User: My target is a bacterial SCP2 domain-containing protein, and my binder is an antibody Fv.

Target: MKFSFLLYALKIKIQKAAKKSAEFKEHLKEKNFTLVIKTADGKRGRFFTFLNGDVISKKGDDTNANVSLIWKDADSAFKIMASGNNEETMKALQNGILKLEGDAQLALWFTGTIKMMMKA

Starting Fv: VH: EVKLEESGGGLVQAGGSMKLSCVASGFKFEEDKMNWVRQSPEKGLEWVAEILSKKYRSATHYAESVKGRFSISRDDSRSTVYLQMNNLRAEDTGIYYCTRHDNYIFLENSYWGQGTSVTVSS VL: DIVLTQSPASLAVSPGQRATISCRPSESNENYTFFVINWFQQKPGQPPKLLIYATSKLASGVPARFTGSGSGTDFSLNIHPMEEDDIAMYFCQQGLNRSRTFGGGTKLEIK

This is the structural model for those sequences.
């Protein structure tokens, strides 16, 4: 439940930042792809489709996603994502709590995009 | 037991073409990303190309030095990955390895074949 | 592009002593990239073999005398105690970032 609200809030923040900042909007135009953030059991998730500077996002999985960020469980995902701490995210990847499947470069772009957004 | 067996190397003249094959066994090939990595005395180890699993639509990526000349492909029914090399240059000379990645991003190049030698003569 | 600079190019170490090999990426960009370093061992006539992944994780079947560490732009492979079986070339690699580059290698010998 907290994880799902966090992902919805992330959607809203990305969309708002794109409306407020032309620089951020131009950054979003760099990539066109779909990313899914979900739990390993498949019960919770949200996809984000970046297309020509717009972001579309819905609850659930997308079998056509170019890259998937797969969390072991929702509680770990919420704790680490809510912290905003890159070191905790790296530890999660190293320990298998977070798995990355598909196009790793797109995941790195997404992570950097969120960091750019949070600095604003 | 994971096995990766490359074939198709040899001597080729500059500007020529060659197709390498790598037959895999001992794992669910269709679920894994596959790579080609080459090695030469002058340049050391160089990543060449990757092909993602079918789940990610077998998407391909290439090193800048080979983009437009090389094409990676896979046949999941034969557990085989291929590297089509066109317009070969002397700097393409080396030993070509196919490598297996788990979908675990930190296990890059965890399994290597024995390699197949490619010599490009001028 | 990211360049991985390994040092030294060659290293001679007595059995039982400590060998340390350095790997330095040319830049760090925390906004868009994660640096993780894998380490490979290559003996003559053989393909490379994975020793360390994710900077510090031991690959299956690798002895505990191999350790990896580092962060930012400074990474290292440590071998202690050094054994004759460790005579090889050693390569670092970064795999998540754009270039998927390898270091130039370090030749490790018995002193």
């Amino acid at each position: 439940m907290k994880f799902s609200f966090l992902l919805y809030a992330l959607k809203i923040k990305i969309q708002k930042a794109a409306k407020k900042s032309a620089e951020f909007k131009e950054h979003l135009k760099e990539k066109n792809f779909t990313l899914v953030i979900k739990t390993a059991d498949g019960k919770r998730g949200r996809f984000f489709t970046f297309l020509n500077g717009d972001v579309i996002s819905k609850k659930g999985d997308d079998t056509n996603a170019n890259v998937s960020l797969i969390w072991k469980d929702a509680d770990s995902a919420f704790k680490i994502m809510a912290s905003g701490n890159n070191e905790e995210t790296m530890k999660a990847l190293q320990n298998g709590i977070l798995k990355l499947e598909g196009d790793a470069q797109l995941a790195l772009w997404f992570t950097g995009t969120i960091k750019m957004m949070m600095k604003a | 037991e994971v096995k990766l067996e490359e074939s198709g190397g040899g001597l080729v003249q500059a500007g020529g073409s060659m197709k390498l094959s790598c037959v895999a066994s001992g794992f669910k090939f269709e679920e894994d990303k596959m790579n080609w990595v080459r090695q030469s005395p002058e340049k050391g180890l160089e990543w060449v190309a990757e092909i993602l699993s079918k789940k990610y639509r077998s998407a391909t990526h290439y090193a800048e030095s080979v983009k437009g000349r090389f094409s990676i492909s896979r046949d999941d029914s034969r557990s085989t990955v291929y590297l089509q090399m066109n317009n070969l240059r002397a700097e393409d000379t080396g030993i070509y390895y196919c490598t297996r990645h788990d979908n675990y991003i930190f296990l890059e190049n965890s399994y290597w074949g024995q390699g197949t030698s490619v010599t490009v003569s001028s | 592009d990211i360049v991985l600079t390994q040092s030294p190019a060659s290293l001679a170490v007595s059995p039982g002593q400590r060998a340390t090999i350095s790997c330095r990426p040319s830049e760090s960009n925390e906004n868009y990239t994660f640096f993780v370093i894998n380490w490979f061992q290559q003996k003559p006539g053989q393909p490379p073999k994975l020793l360390i992944y994710a900077t510090s994780k031991l690959a299956s079947g690798v002895p505990a005398r191999f350790t990896g560490s580092g962060s930012g732009t400074d990474f290292s492979l440590n071998i202690h105690p050094m054994e004759e079986d460790d005579i090889a070339m050693y390569f670092c690699q970064q795999g998540l970032n754009r270039s998927r580059t390898f270091g130039g290698g370090t030749k490790l010998e018995i002193k």

What is the site like?

Reply: It combines a polar strand and loop around Glu101, Gly102 and Asp103 with a helical surface bearing hydrophobic Met90, Leu93 and Leu108. Target residues have no prefix; H: and L: mark the binder's heavy and light chains, each numbered sequentially. All structures and outcomes here are predictions, untested by experiment.

User: The first step is H:L52D/H:Y56F/H:R57V. H:Leu52 touches Gly102 and Asp103, H:Tyr56 hydrogen-bonds to Ser68 and Glu101, and H:Arg57 meets Asn64. How does predicted affinity compare with the start?

Reply: It falls far short, with no reliable pose. Phenylalanine lacks tyrosine's hydroxyl, and aspartate may repel Asp103; either could contribute.

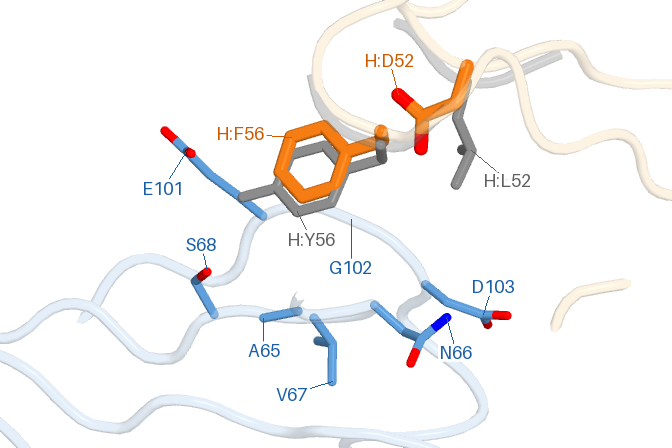
H:Y56F/H:L52D overlaid on the earlier pose near Ser68, Glu101 and Asp103, with old side chains gray, new ones orange and target residues blue. Each close-up shows one of several predicted models, with close polar atoms joined by dashes; the description keeps to bonds found in a majority of the models.

User: Should I prioritize H:Y56Q/L:Y32N/L:F34G? H:Tyr56 also rests against Asn66 and Gly102, L:Tyr32 against Gly112, and L:Phe34 against Met90 and Leu108.

Reply: No, predicted binding falls sharply. The placement is uncertain, but removing three aromatic rings plausibly costs packing across the site.

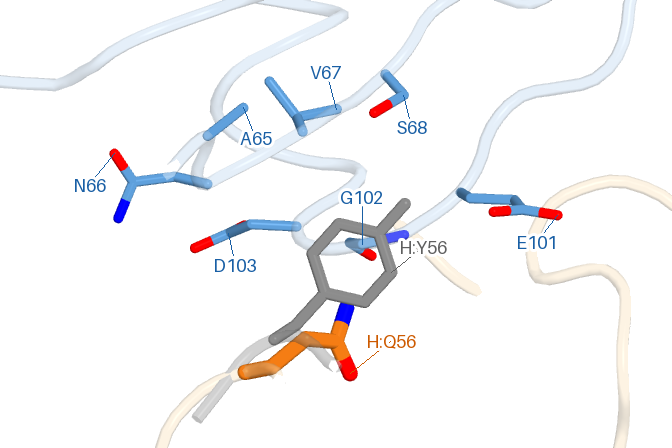
H:Y56Q overlaid on the earlier pose beside Asn66, Ser68 and Glu101.

User: What would you expect from H:N103D/L:T33F? H:Asn103 grazes Leu100, and L:Thr33 has no consistent contact.

Reply: Probably stronger binding, making this the current lead. H:Asp103 meets Glu101, L:Phe33 lies against Thr89 and Thr111, and L:Phe34 gains Leu93. The added ring may fill unused space, though neither substitution is isolated.

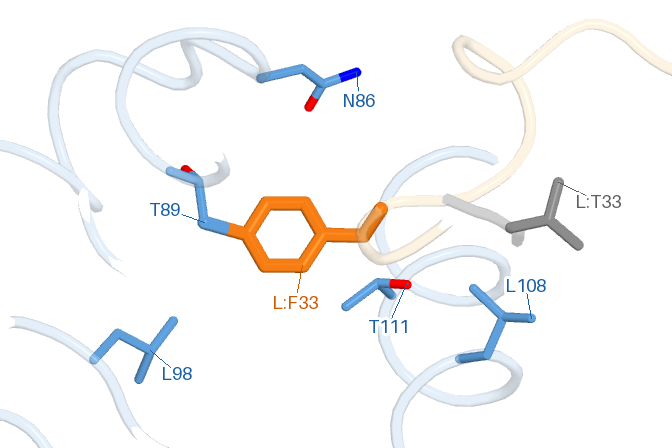
L:T33F in the new pose near Thr89 and Thr111.

User: Does L:E30G/L:F34V/L:R98F compromise binding? L:Glu30's backbone hydrogen-bonds to Lys115, L:Phe34 nestles among Leu69, Leu93, Leu100, Ala107 and Leu108, and L:Arg98 forms a salt bridge with Asp103.

Reply: Yes, severely, in the prediction. The pose shifts, putting L:Val34 by Asn86, Glu87 and Met90, and L:Phe98 by Gln105 and Leu108. Losing both hydrophobic burial and charge pairing may explain it.

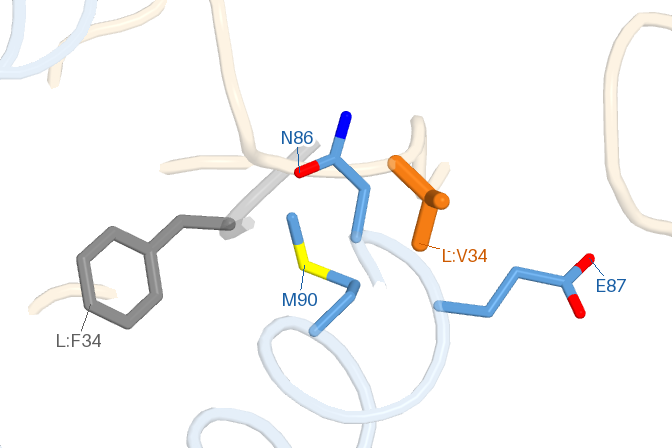
L:F34V in the new pose near Asn86, Glu87 and Met90.

User: In H:L52V/L:F35Y, the original leucine contacts Gly102 and Asp103, while the phenylalanine brushes Met90. Stronger or weaker?

Reply: Much weaker, as modelled, and without a dependable pose. Valine may be too short to reach the loop, but the added hydroxyl could also matter.

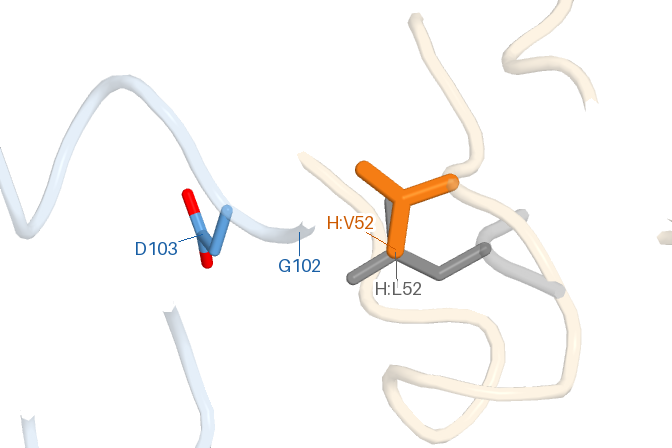
H:L52V beside Gly102 and Asp103.

User: Which direction does binding move with H:Y56E/H:D103L/L:L96F? Both heavy-chain residues currently touch Glu101, and L:Leu96 touches Leu108.

Reply: Steeply downward, by prediction. No clear placement emerges; putting a negative charge beside Glu101 is one plausible cause.

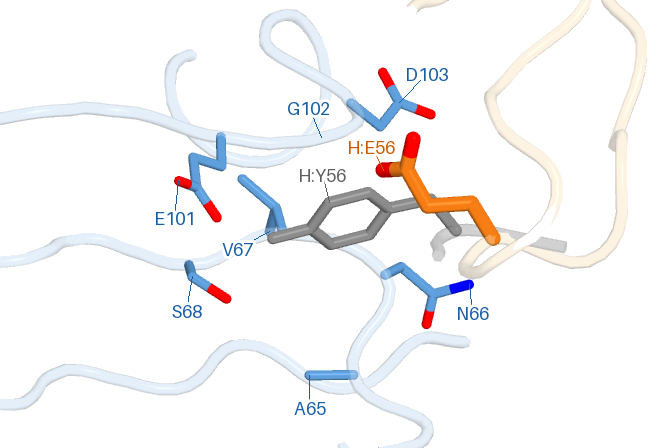
H:Y56E overlaid on the earlier pose near Ser68 and Glu101.

User: How does H:I105Y/L:L96W/L:N97L compare with the current lead? H:Ile105 meets Leu100, L:Leu96 meets Leu108, and L:Asn97 skims Gln105.

Reply: Its computed affinity falls far short. H:Tyr105 reaches Leu93 and Gln94, L:Trp96 Leu100, and L:Leu97 Leu108, but H:Leu52 loses Gly102 and H:Tyr56 loses its Ser68 hydrogen bond. The extra bulk may pry that heavy-chain loop away.

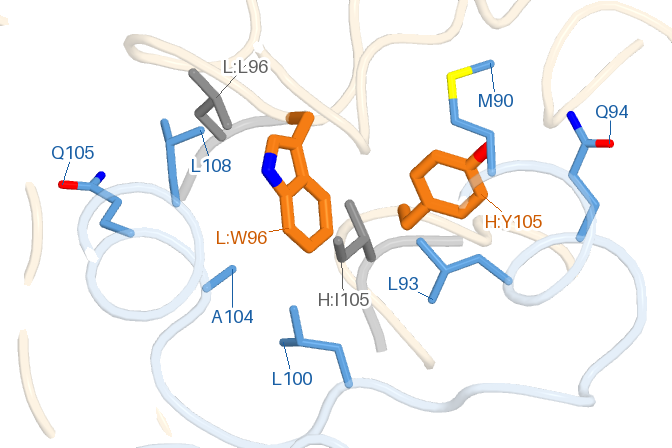
H:I105Y/L:L96W among Leu93, Gln94, Leu100 and Leu108.

User: Is H:S53R/H:Y104V/H:F106R worth prioritizing? H:Ser53 has no regular partner, H:Tyr104 touches Lys99, and H:Phe106 touches Met90 and Leu93.

Reply: Yes, predicted binding rises, and this becomes the current lead. H:Val104 fits against Leu100 and Ala104, H:Arg106 meets Gln94, and H:Arg53 has no lasting contact. L:Phe33 also gains Asn86. Valine may suit that nonpolar patch, but credit belongs to the combination.

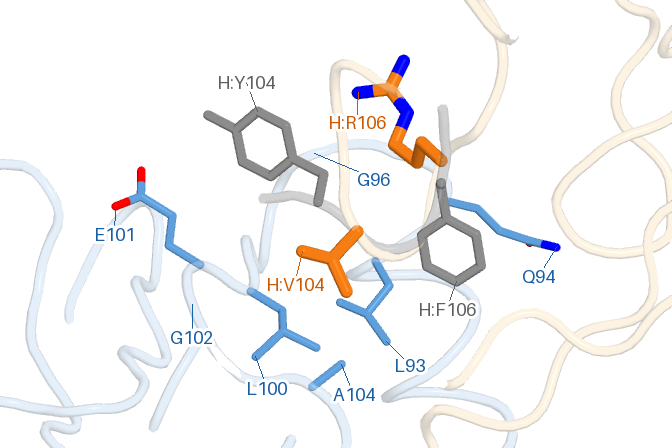
H:F106R/H:Y104V near Gln94, Leu100 and Ala104.

User: What would H:Y56D/L:F33V do to binding? H:Tyr56 hydrogen-bonds to Glu101, and L:Phe33 contacts Asn86 and Thr111.

Reply: Probably weaken it greatly. In a shifted pose, L:Val33 touches Thr89 and Thr111, H:Asp56 keeps only Gly102, and H:Lys55 loses its salt bridge to Glu101. A short, acidic side chain seems poorly suited beside that glutamate.

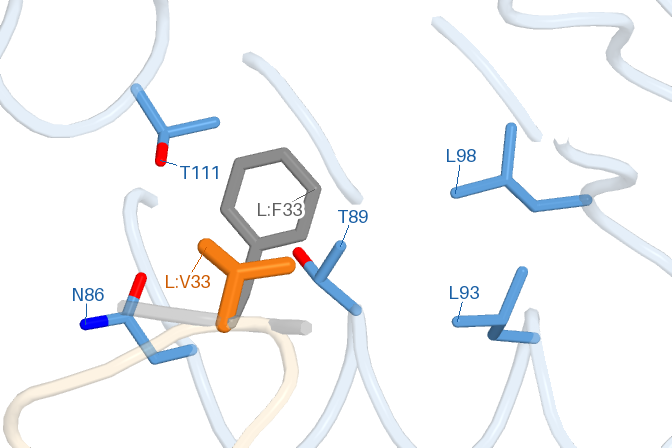
L:F33V near Asn86, Thr89 and Thr111.

User: Does L:F35I/L:N97R/L:R98L compromise binding? L:Phe35 grazes Met90, and the other two rest against Gln105.

Reply: Yes, it is predicted to. The binder shifts: L:Ile35 has no stable contact, L:Arg97 brushes Leu108, and L:Leu98 retains Gln105. L:Phe33 loses Asn86, but the contacts identify no clear cause.

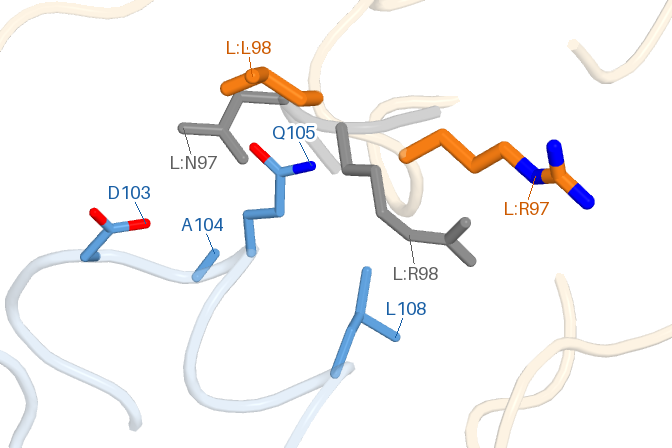
L:R98L/L:N97R beside Asp103, Gln105 and Leu108.

User: Stronger or weaker with H:R106D/L:F34T/L:L96F? H:Arg106 contacts Gln94; L:Phe34 contacts Leu69, Leu93 and Thr111; L:Leu96 contacts Leu108.

Reply: Far weaker, by prediction. The pose moves, H:Asp106 disengages, L:Thr34 meets Met90, and L:Phe96 spans Leu100 and Leu108. Small, polar threonine probably cannot replace a ring among leucines.

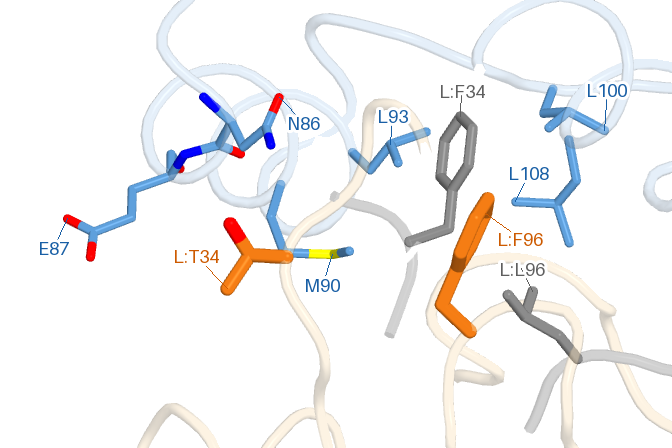
L:F34T/L:L96F in the new pose near Met90, Leu100 and Leu108.

User: Which way does binding go with H:K55Q/H:Y56K/L:S99K? H:Lys55 forms a salt bridge and H:Tyr56 a hydrogen bond with Glu101; L:Ser99 lacks a consistent partner.

Reply: Sharply downward in the model, with no trustworthy pose. Moving the positive charge along one position apparently cannot make up for the original pair, although L:Lys99 may also interfere.

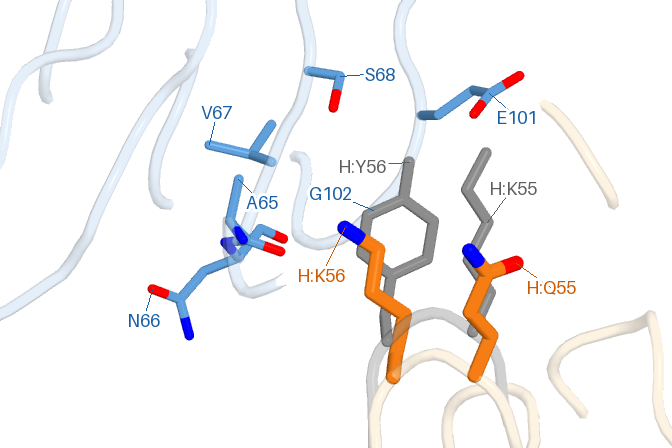
H:Y56K/H:K55Q overlaid on the earlier pose near Asn66 and Glu101.

User: How does H:Y56I/L:N29P compare with the current lead? H:Tyr56 covers Asn66, Glu101 and Gly102, while L:Asn29 just reaches Asn86.

Reply: Expected affinity falls far short, and the pose is unresolved. Isoleucine offers neither a flat ring nor a hydroxyl, and proline might distort the light-chain loop.

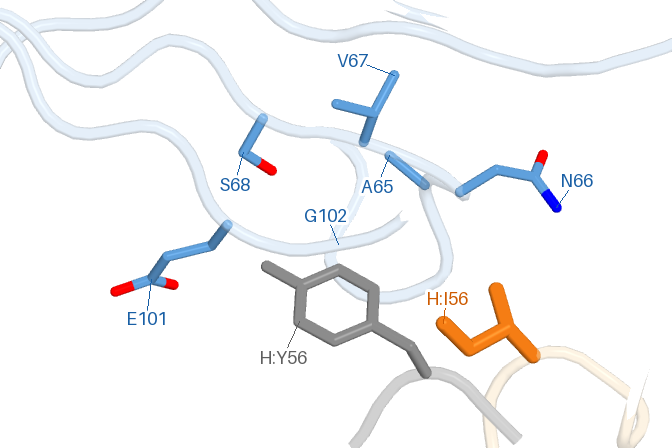
H:Y56I beside Asn66, Glu101 and Gly102.

User: Should I prioritize L:A54Q/L:T55F/L:R98N? L:Ala54 makes a backbone hydrogen bond to Gln94, L:Thr55 skims Gln94, and L:Arg98 lies against Gln105.

Reply: No, predicted binding drops heavily. L:Gln54 hydrogen-bonds to Leu93's backbone and L:Phe55 meets Met90, but L:Asn98 hardly reaches Gln105. H:Leu52 loses Gly102 and H:Lys55 loses its salt bridge, which may outweigh the gains.

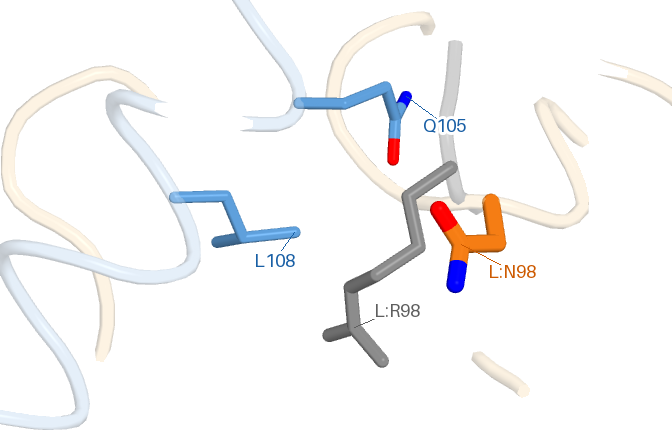
L:R98N near Gln105 and Leu108.

User: What do you expect from H:L52W/H:I105F/L:F34I? H:Leu52 touches Gly102 and Asp103; H:Ile105 touches Leu93 and Leu100; L:Phe34 touches Leu69, Leu93 and Thr111.

Reply: Probably much weaker binding. No convincing pose emerges. All three positions stay hydrophobic, suggesting that shape matters too.

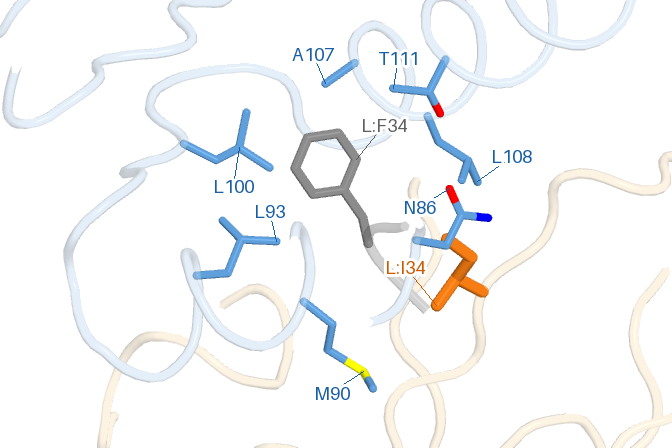
L:F34I overlaid on the earlier pose near Met90, Leu93 and Thr111.

User: Does H:I105V/L:N31S/L:Y32G compromise binding? H:Ile105 still contacts Leu93 and Leu100, L:Asn31 grazes Gly112 and Lys115, and L:Tyr32 covers Leu108 and Gly112.

Reply: No, predicted binding roughly matches the current lead, which stays. H:Val105 meets Leu93 and Gln94, while L:Ser31 and L:Gly32 make only glancing contacts. L:Phe33 picks up Leu108, perhaps compensating for the missing ring.

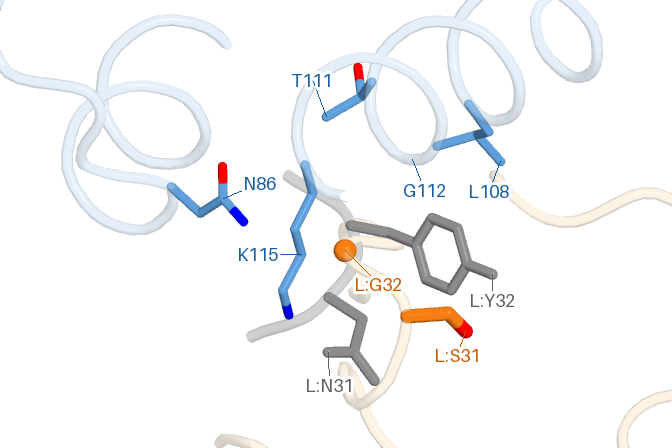
L:Y32G/L:N31S near Leu108, Gly112 and Lys115.

User: Stronger or weaker with H:I105V/L:N29V/L:N97R? H:Ile105 has the same leucine partners, L:Asn29 brushes Asn86, and L:Asn97 contacts Gln105.

Reply: Stronger, as predicted, so it becomes the current lead. Neither valine keeps a steady contact and L:Arg97 only skims Gln105, so their contacts do not explain the gain. It may be indirect: L:Asn31 now hydrogen-bonds to Thr111, and H:Arg57 switches its hydrogen bond to Asn64's backbone.

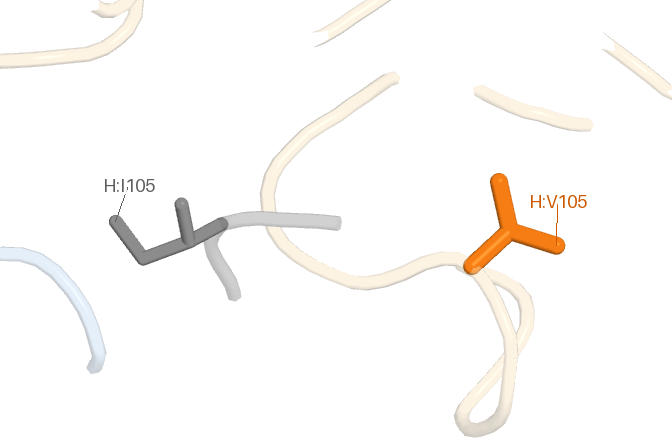
H:I105V in the new pose, with no target residue close enough to draw.

User: Which design is best overall?

Reply: That one, predicted to bind far better than the start. It carries H:S53R/H:N103D/H:Y104V/H:I105V/H:F106R and L:N29V/L:T33F/L:N97R.

Final Fv: VH: EVKLEESGGGLVQAGGSMKLSCVASGFKFEEDKMNWVRQSPEKGLEWVAEILRKKYRSATHYAESVKGRFSISRDDSRSTVYLQMNNLRAEDTGIYYCTRHDDVVRLENSYWGQGTSVTVSS VL: DIVLTQSPASLAVSPGQRATISCRPSESVENYFFFVINWFQQKPGQPPKLLIYATSKLASGVPARFTGSGSGTDFSLNIHPMEEDDIAMYFCQQGLRRSRTFGGGTKLEIK

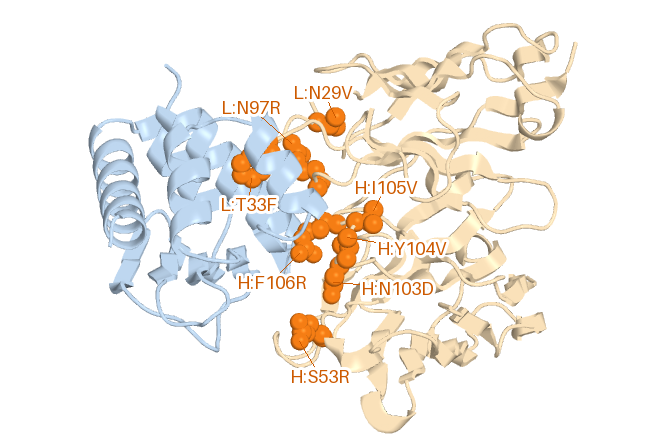
The final complex, with the target pale blue, the binder pale orange and side chains differing from the start as orange spheres.

User: What does this target want from a binder?

Reply: At the polar strand and loop, the predictions favor H:Tyr56, offering a ring for packing and hydrogen bonds to Ser68 and Glu101, with medium-sized, hydrophobic H:Leu52 against Gly102 and Asp103. Positive side chains complement the acids: in the final model, H:Arg53 and H:Lys55 pair with Glu101, and L:Arg98 with Asp103.

On the helices, they favor aromatic L:Phe33 against Thr89 and Thr111, L:Phe34 against Met90 and Leu93, and aliphatic L:Leu96 against Leu108. Small valines are accommodated at H:104 and H:105, and L:Tyr32 appears replaceable.

They disfavor replacing H:Tyr56, H:Leu52 or L:Arg98, shrinking L:Phe34, or enlarging L:Leu96. Those substitutions always come with others, so the evidence is a recurring pattern rather than proof for any one position. The predictions also argue against gaining helix contacts at the cost of the heavy chain's hold around Glu101.